How can a small helical protein hold on to a surface where exposed aromatic rings lie among charges of both signs? This site on bacterial phosphoribosyl-ATP pyrophosphatase mixes tyrosines with lysines and acidic side chains, so a binder has to cover nonpolar surface without leaving polar groups stranded. Every structure and every effect on binding described here is computed, not measured.

Target sequence: MNHKSRPLDSLEQTILSRKQSPSEKSYTTQLLTGGIEKIGGKIIEEAAEVVEAAGESGEEGRQHTICEAGDVLYHLLVLMAYRGVSLAEVEAELARRFGVSGLEEKASRER

Starting minibinder, 78 residues: GLTLESARRVLEDEKAKFLALFKGNSAEAQELRAVIVRAHEEAIRELERVAREAGSDEEFAYEFRRIKRDFKAEIYLQ

In silico complex, binder last:
Amino acid sequence: MNHKSRPLDSLEQTILSRKQSPSEKSYTTQLLTGGIEKIGGKIIEEAAEVVEAAGESGEEGRQHTICEAGDVLYHLLVLMAYRGVSLAEVEAELARRFGVSGLEEKASRER
Amino acid sequence: GLTLESARRVLEDEKAKFLALFKGNSAEAQELRAVIVRAHEEAIRELERVAREAGSDEEFAYEFRRIKRDFKAEIYLQ
């Protein structure tokens, strides 16, 4: 692993390594083997837990939300790797939307 | 509030969630289950140590969040 510091990039790299070099002791490998049904079930479960955590009051609720959001992101990255979608591709789509939204806003104002 | 007993229950619940995902008796399921159980045992040992050594409720809560993070990291990154 190199010194690249973005946590989601590092997580994606780990997930891809388990896809390319499966390990019987790896939770990630077993999720990938289980496919959409198993991975998707975890995404839905963790998403519900994020919503529940967000409804909890105070700093405890905020910290719980951070934790559950990380769990959702991890499982989403596993599904993306399963389907052959990279984090960079999703970020490029979001960047395009951000740029398109900005162009629409400027055009609207200049009218 | 956060106590040793409530923190222990959180870690037990997390272990149970991981174990429930892979219920079969295949060699692969058994090996992953062993990883989950070992990670949980280590988290409990750390929790009990921190409970003895923490100088405040705030320190205990901070260390508990670290323990949860390390427990999940052990499983996700294995």

In the starting model, binder residues F18, L21, F22, L32, I75 and Y76 gather around target Y27, while helix 3 also reaches target Q63 and D71. This design is the first running best.

## Trial 1: A29S and E31R

Q: What happens when A29S and E31R are made together in helix 2?

A: Predicted binding is weaker, and both are dropped. Binder A29 only grazes target Q30, and E31 sits near the like charge of target E24. Reversing that charge looks attractive, but the variant cannot be placed reliably, and neither mutation can be blamed alone.

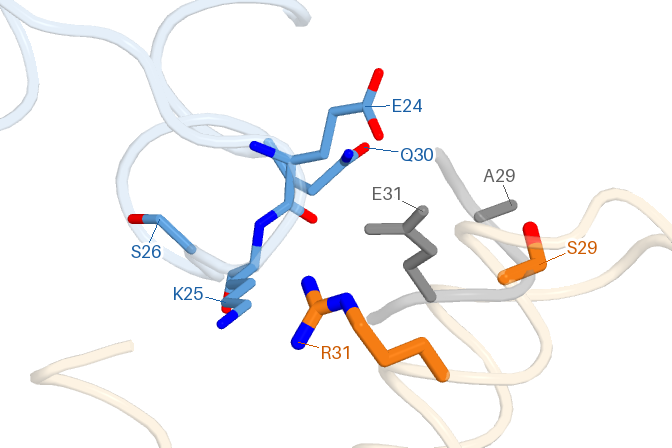
E31R and A29S near target E24, K25, S26 and Q30, with old side chains gray, new ones orange and target residues blue. Here and below, any dashes link polar atoms that lie close in one sampled model; a bond that most other predictions lack is treated as absent in the text.

## Trial 2: L21D

Q: How does L21D, a new charge in helix 1, fare?

A: Predicted affinity increases, and L21D enters the running best. Leucine lies against target Y27, K38 and K42. Aspartate hydrogen-bonds to Y27 and forms a salt bridge with K42, gains that appear to outweigh its proximity to target E45.

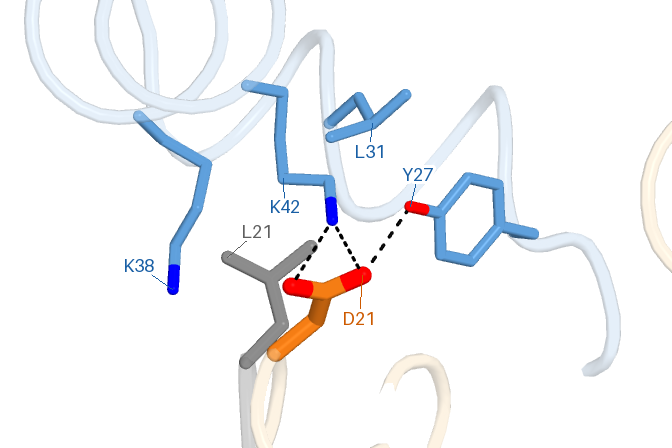
L21D with target Y27, L31, K38 and K42.

## Trial 3: D13R

Q: Does D13R, a charge reversal in helix 1, matter?

A: Predicted affinity is essentially unchanged, so D13 stays. Neither side chain makes lasting contact with the target, which probably explains the indifference.

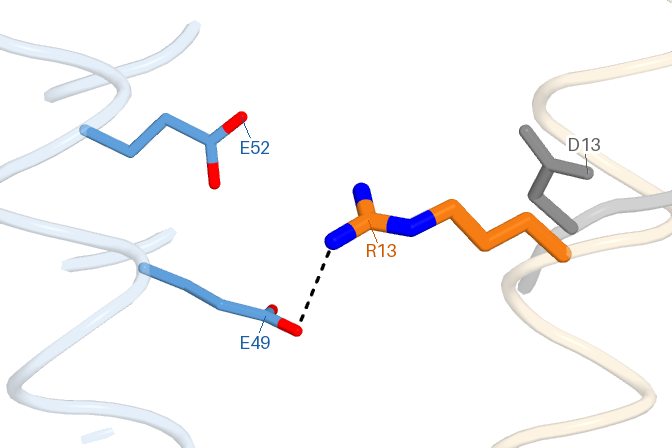
D13R with target E49 and E52.

## Trial 4: L77V

Q: What does L77V do at the end of helix 3?

A: It underperforms badly in silico and is discarded. Binder L77 hydrogen-bonds to target R18 through its backbone, while the valine variant has no dependable bound model. Beta-branched valine may disturb the helix end, but the contacts alone do not explain the loss.

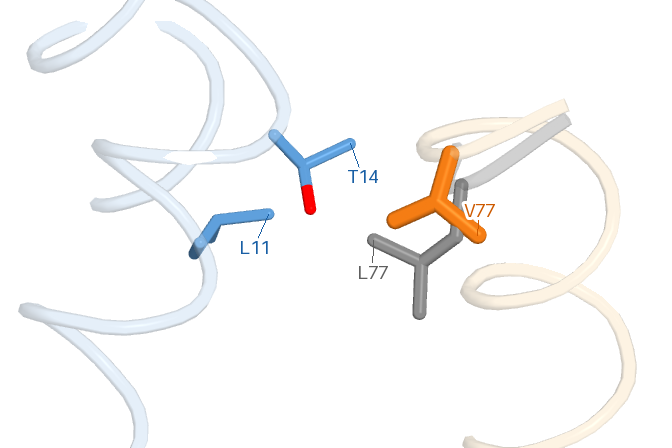
L77V with target L11 and T14.

## Trial 5: L32T

Q: How does the smaller, more polar side chain of L32T suit helix 2?

A: Predicted affinity decreases, so leucine remains. It rests against target Y27 and Q30, whereas threonine touches target K25 and hydrogen-bonds to its backbone. The binder shifts, its D21 gaining a salt bridge to target K38 and its K17 losing one to target E49. Leucine's bulk may help seat the interface.

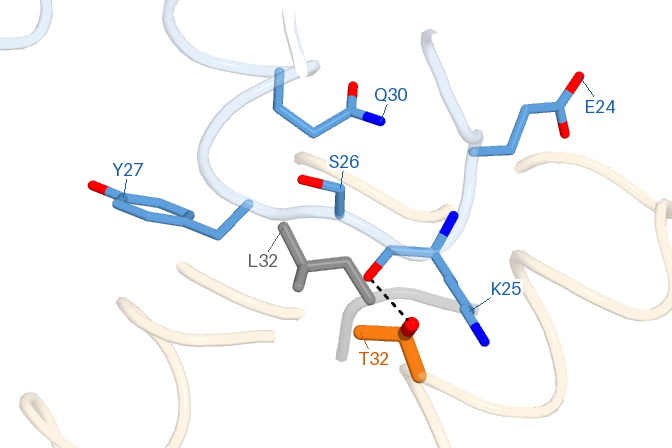
L32T with target E24, K25, S26, Y27 and Q30.

## Trial 6: Y76K

Q: What follows from Y76K, trading a ring for a positive charge in helix 3?

A: Predicted binding is far weaker, and Y76 is kept. The tyrosine nestles among target Y27, D71, Y74 and H75, hydrogen-bonding to D71 and, through its backbone, to target T28. With lysine, no reliable arrangement emerges, suggesting that a flexible chain cannot replace this ring.

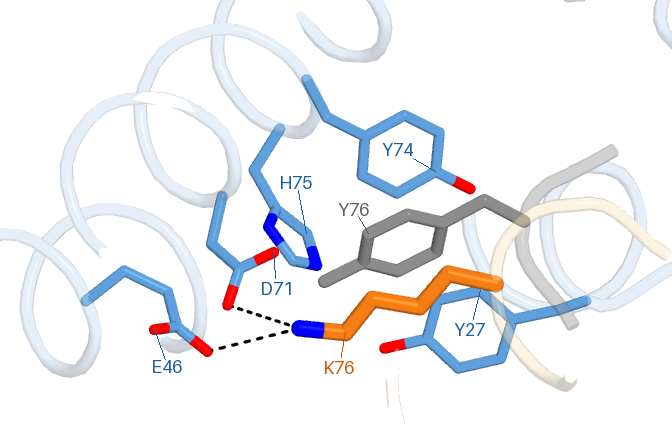
Y76K with target Y27, E46, D71, Y74 and H75.

## Trial 7: E14N

Q: What does removing a charge from helix 1 with E14N do?

A: The variant is about level by the score and is not adopted. Glutamate lies near target E68, and asparagine has no steady partner. Any repulsion relieved seems to be minor.

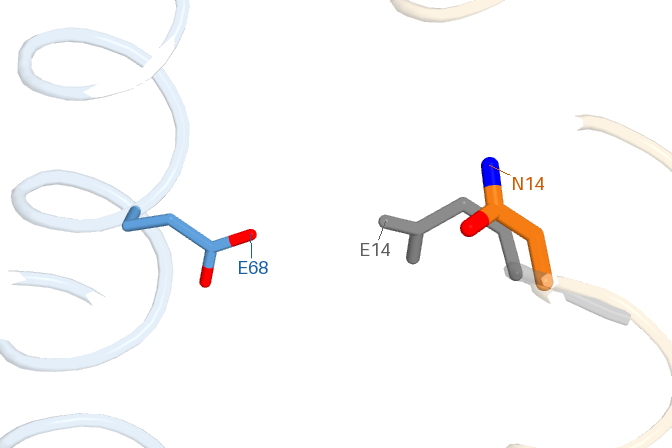
E14N with target E68.

## Trial 8: R65Y

Q: How does R65Y, an aromatic ring in helix 3, compare?

A: It outperforms the running best in silico and is carried forward. Arginine leans on target Q63. Tyrosine keeps that contact, adds target H64 and C67, and hydrogen-bonds to H64, so a broad ring with a polar tip seems to fit this helix face.

Elsewhere, binder K17 gains a salt bridge to target E45 and binder S26 a hydrogen bond to target E24, while binder F22 loses contact with target K38.

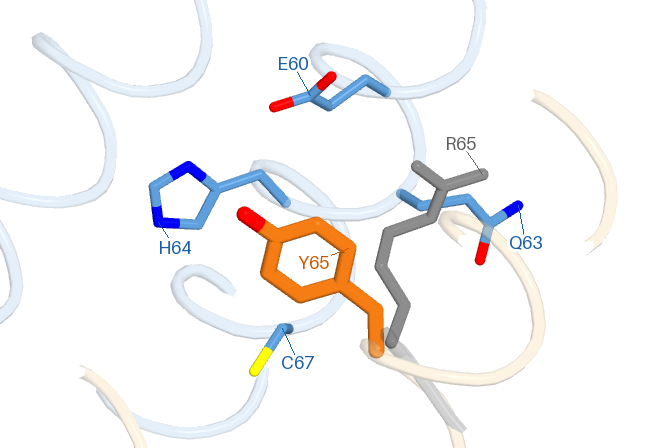
R65Y with target E60, Q63, H64 and C67, the old binder overlaid on the new pose.

## Trial 9: E31Q

Q: What comes of E31Q, an acid-to-amide mutation in helix 2?

A: It is inferior by the score, so E31 stays. Both side chains lie against target K25, leaving the difference unexplained by contacts. Lost electrostatic attraction to that lysine is one possibility.

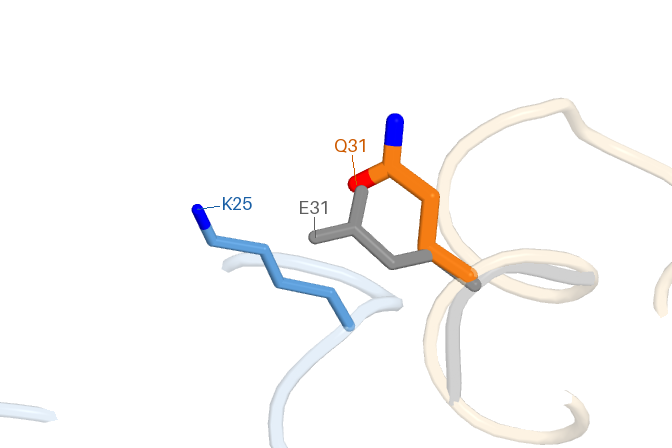
E31Q with target K25.

## Trial 10: L32R

Q: How does the long, charged side chain of L32R fare in helix 2?

A: Predicted affinity decreases sharply, and the mutation is rejected. Leucine now touches target K25, Y27 and Q30. Arginine keeps K25 and hydrogen-bonds to the backbone of target E24, but gives up the other two. Binder D21 also loses its hydrogen bond to target Y27, so disruption around that ring is a likely cause.

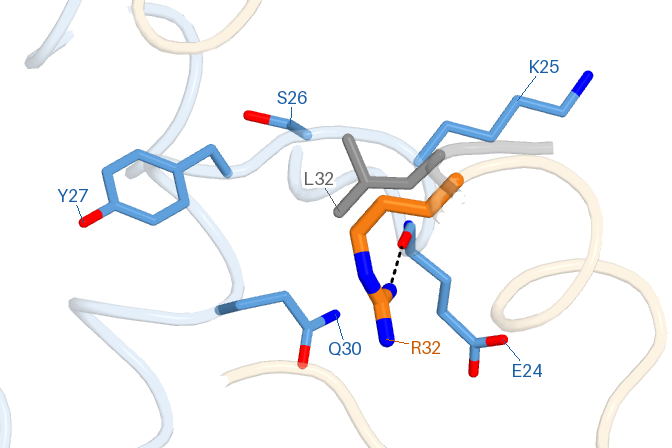
L32R with target E24, K25, S26, Y27 and Q30.

## Trial 11: L32N

Q: What about L32N, a short, neutral amide at the same position?

A: This is far inferior by the score, and leucine stays. Asparagine also touches target K25 and bonds to the backbone of target E24, leaving Y27 and Q30. All three polar replacements lose those two contacts, suggesting that a hydrogen bond cannot repay the lost hydrophobic packing.

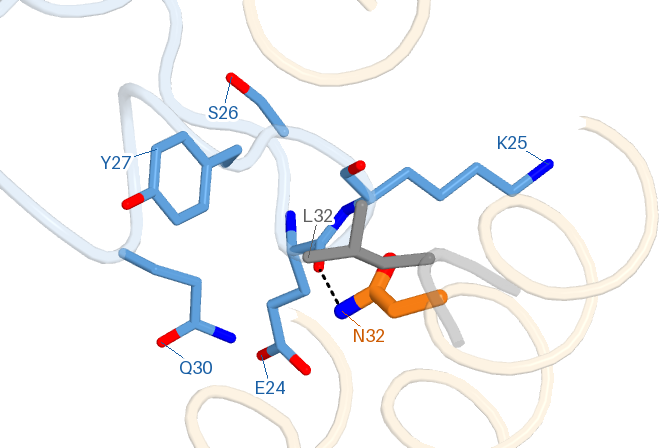
L32N with target E24, K25, S26, Y27 and Q30.

## Trial 12: F22V

Q: What does F22V do in the loop after helix 1?

A: Predicted binding is stronger, and F22V joins the running best. By now the phenylalanine rests only on target Q30, which valine just brushes. Binder K72 also loses a salt bridge to target E68. These contacts do not explain the gain, though a smaller residue may be easier for the loop to accommodate.

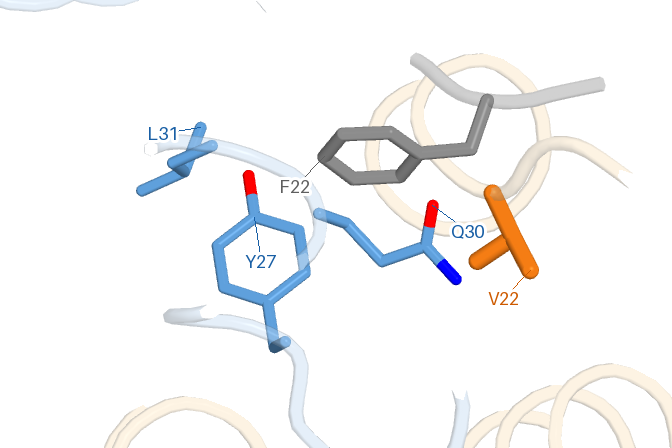
F22V with target Y27, Q30 and L31.

## Trial 13: E28D

Q: Does shortening an acid in helix 2 with E28D make a difference?

A: Predicted binding stays about the same, and E28 is retained. Both acids sit against target E24 and K25. Aspartate adds a hydrogen bond to target S23, perhaps worth little in competition with water.

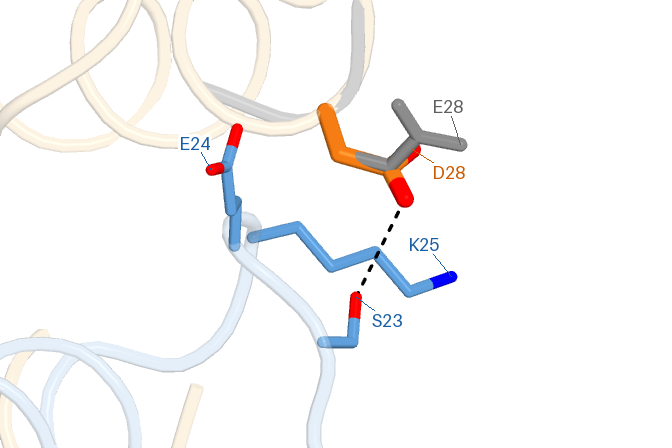
E28D with target S23, E24 and K25.

## Trial 14: K23D

Q: What results when K23D reverses a charge in the loop after helix 1?

A: The variant performs comparably in silico and is not kept. The backbone hydrogen bond to target Q30 persists, and aspartate gains a salt bridge to target K38. Binder D21 loses its own bridge to that lysine, so the changes may cancel.

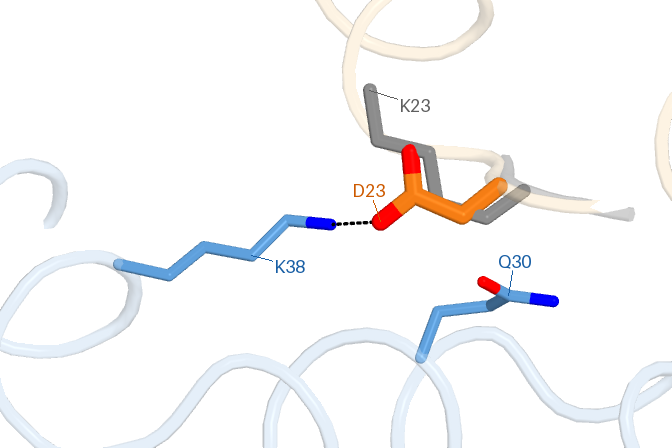
K23D with target Q30 and K38.

## Trial 15: F18M and R69I

Q: How do F18M in helix 1 and R69I in helix 3 fare together?

A: Predicted affinity hardly moves, and neither is adopted. Methionine preserves phenylalanine's contact with target Y27. Isoleucine still touches target C67 but lacks arginine's hydrogen bond to target Q63 and contact with target I66. Both may be tolerated, or their effects may offset each other.

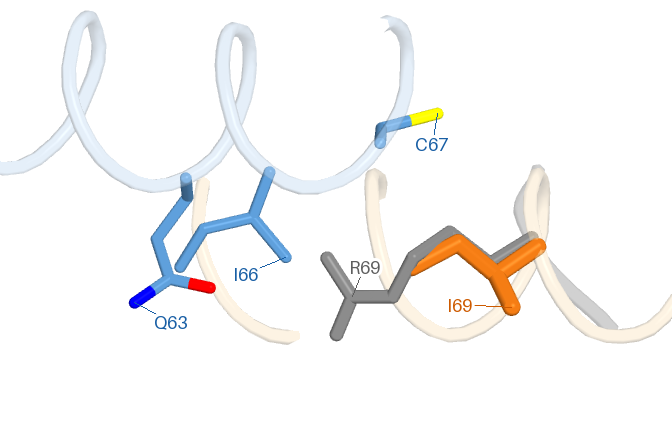
R69I with target Q63, I66 and C67.

## Trial 16: Y62L

Q: What is the effect of Y62L in helix 3?

A: The designs are roughly tied by the score, so Y62 stays. Leucine keeps tyrosine's contact with target Q63 and adds target E59. Meanwhile binder E58 parts from E59 and binder Y65 from target C67, apparently an even exchange.

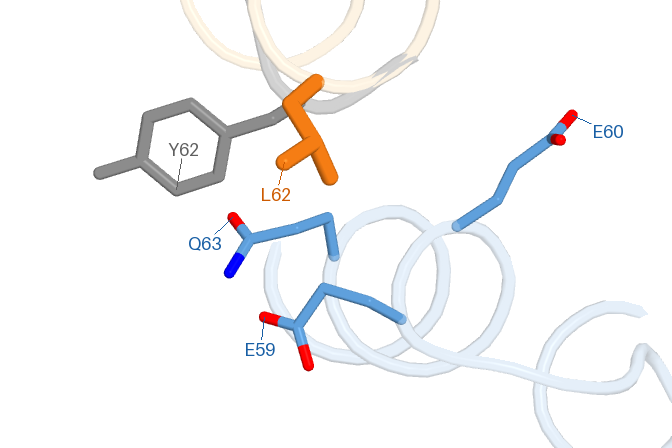
Y62L with target E59, E60 and Q63.

## Trial 17: E58N and K68L

Q: What happens when E58N and K68L remove two charges from helix 3?

A: The pair is superior by the score, and both are carried forward. Binder E58 presses against the like-charged target E59, which asparagine scarcely reaches. Leucine at 68 keeps lysine's contact with target C67 but gives up its salt bridge to target E68. Reduced repulsion, a more hydrophobic contact, or both could be responsible.

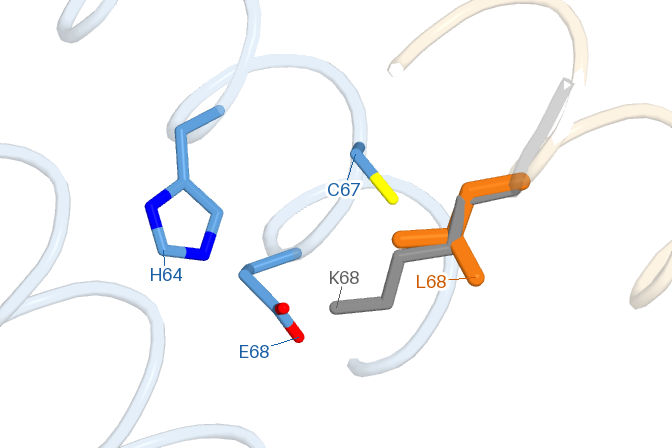
K68L with target H64, C67 and E68.

## Trial 18: E28S

Q: How does the small side chain of E28S perform in helix 2?

A: Predicted binding is much the same, and the running best stands. Serine, like glutamate, touches target E24 and K25. Together with E28D, this suggests that neither length nor charge is critical here.

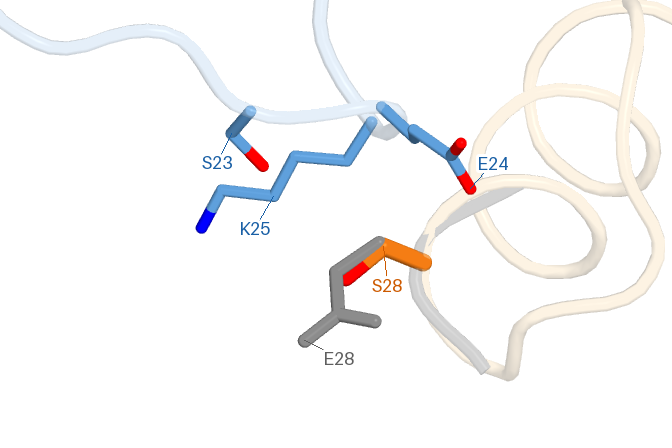
E28S with target S23, E24 and K25.

## Trial 19: F18Q

Q: What does F18Q, replacing a ring with an amide in helix 1, do?

A: It underperforms in silico, so F18 remains. Phenylalanine lies against target Y27, while glutamine only skims it, and binder Y76 loses its hydrogen bond to target D71. Since methionine keeps the Y27 contact in trial 15, nonpolar character may matter more than aromaticity.

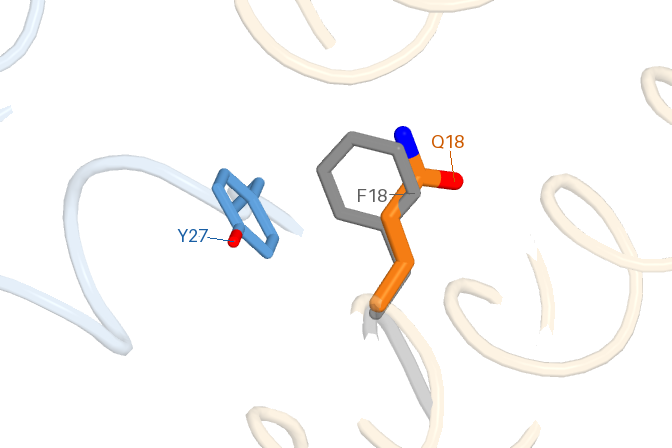
F18Q with target Y27.

## What the target asks of a binder

The best design overall comes from trial 17 and carries L21D, F22V, E58N, R65Y and K68L. Its predicted binding is far stronger than that of the start, and its interface is modelled with confidence.

Final sequence: GLTLESARRVLEDEKAKFLADVKGNSAEAQELRAVIVRAHEEAIRELERVAREAGSDNEFAYEFYRILRDFKAEIYLQ

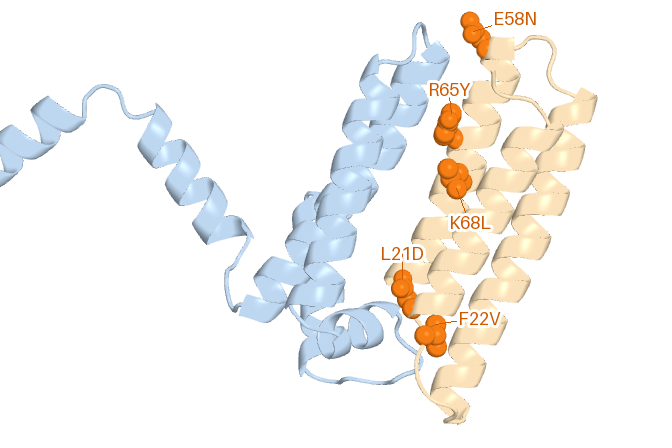
The whole final complex, with the target pale blue, the binder pale orange and side chains that differ from the start as orange spheres.

The predictions favor a hydrophobic cluster around target Y27, built from binder F18, L32, I75 and Y76, with Y76 also hydrogen-bonding to target D71. Beside it, they prefer an aspartate at binder position 21 facing target K38 and K42, valine over phenylalanine at 22, and glutamate at 31 near target K25. Along helix 3, they favor tyrosine at 65 against target Q63, H64 and C67, the uncharged pair N58 and L68, and leucine at 77, whose backbone meets target R18.

The models argue against polar replacements at binder positions 18 and 32, lysine at 76 and valine at 77. Changing the charge at 13, 14, 23 or 28 offers little predicted benefit, and a new hydrogen bond appears a poor trade when it costs packing against target Y27.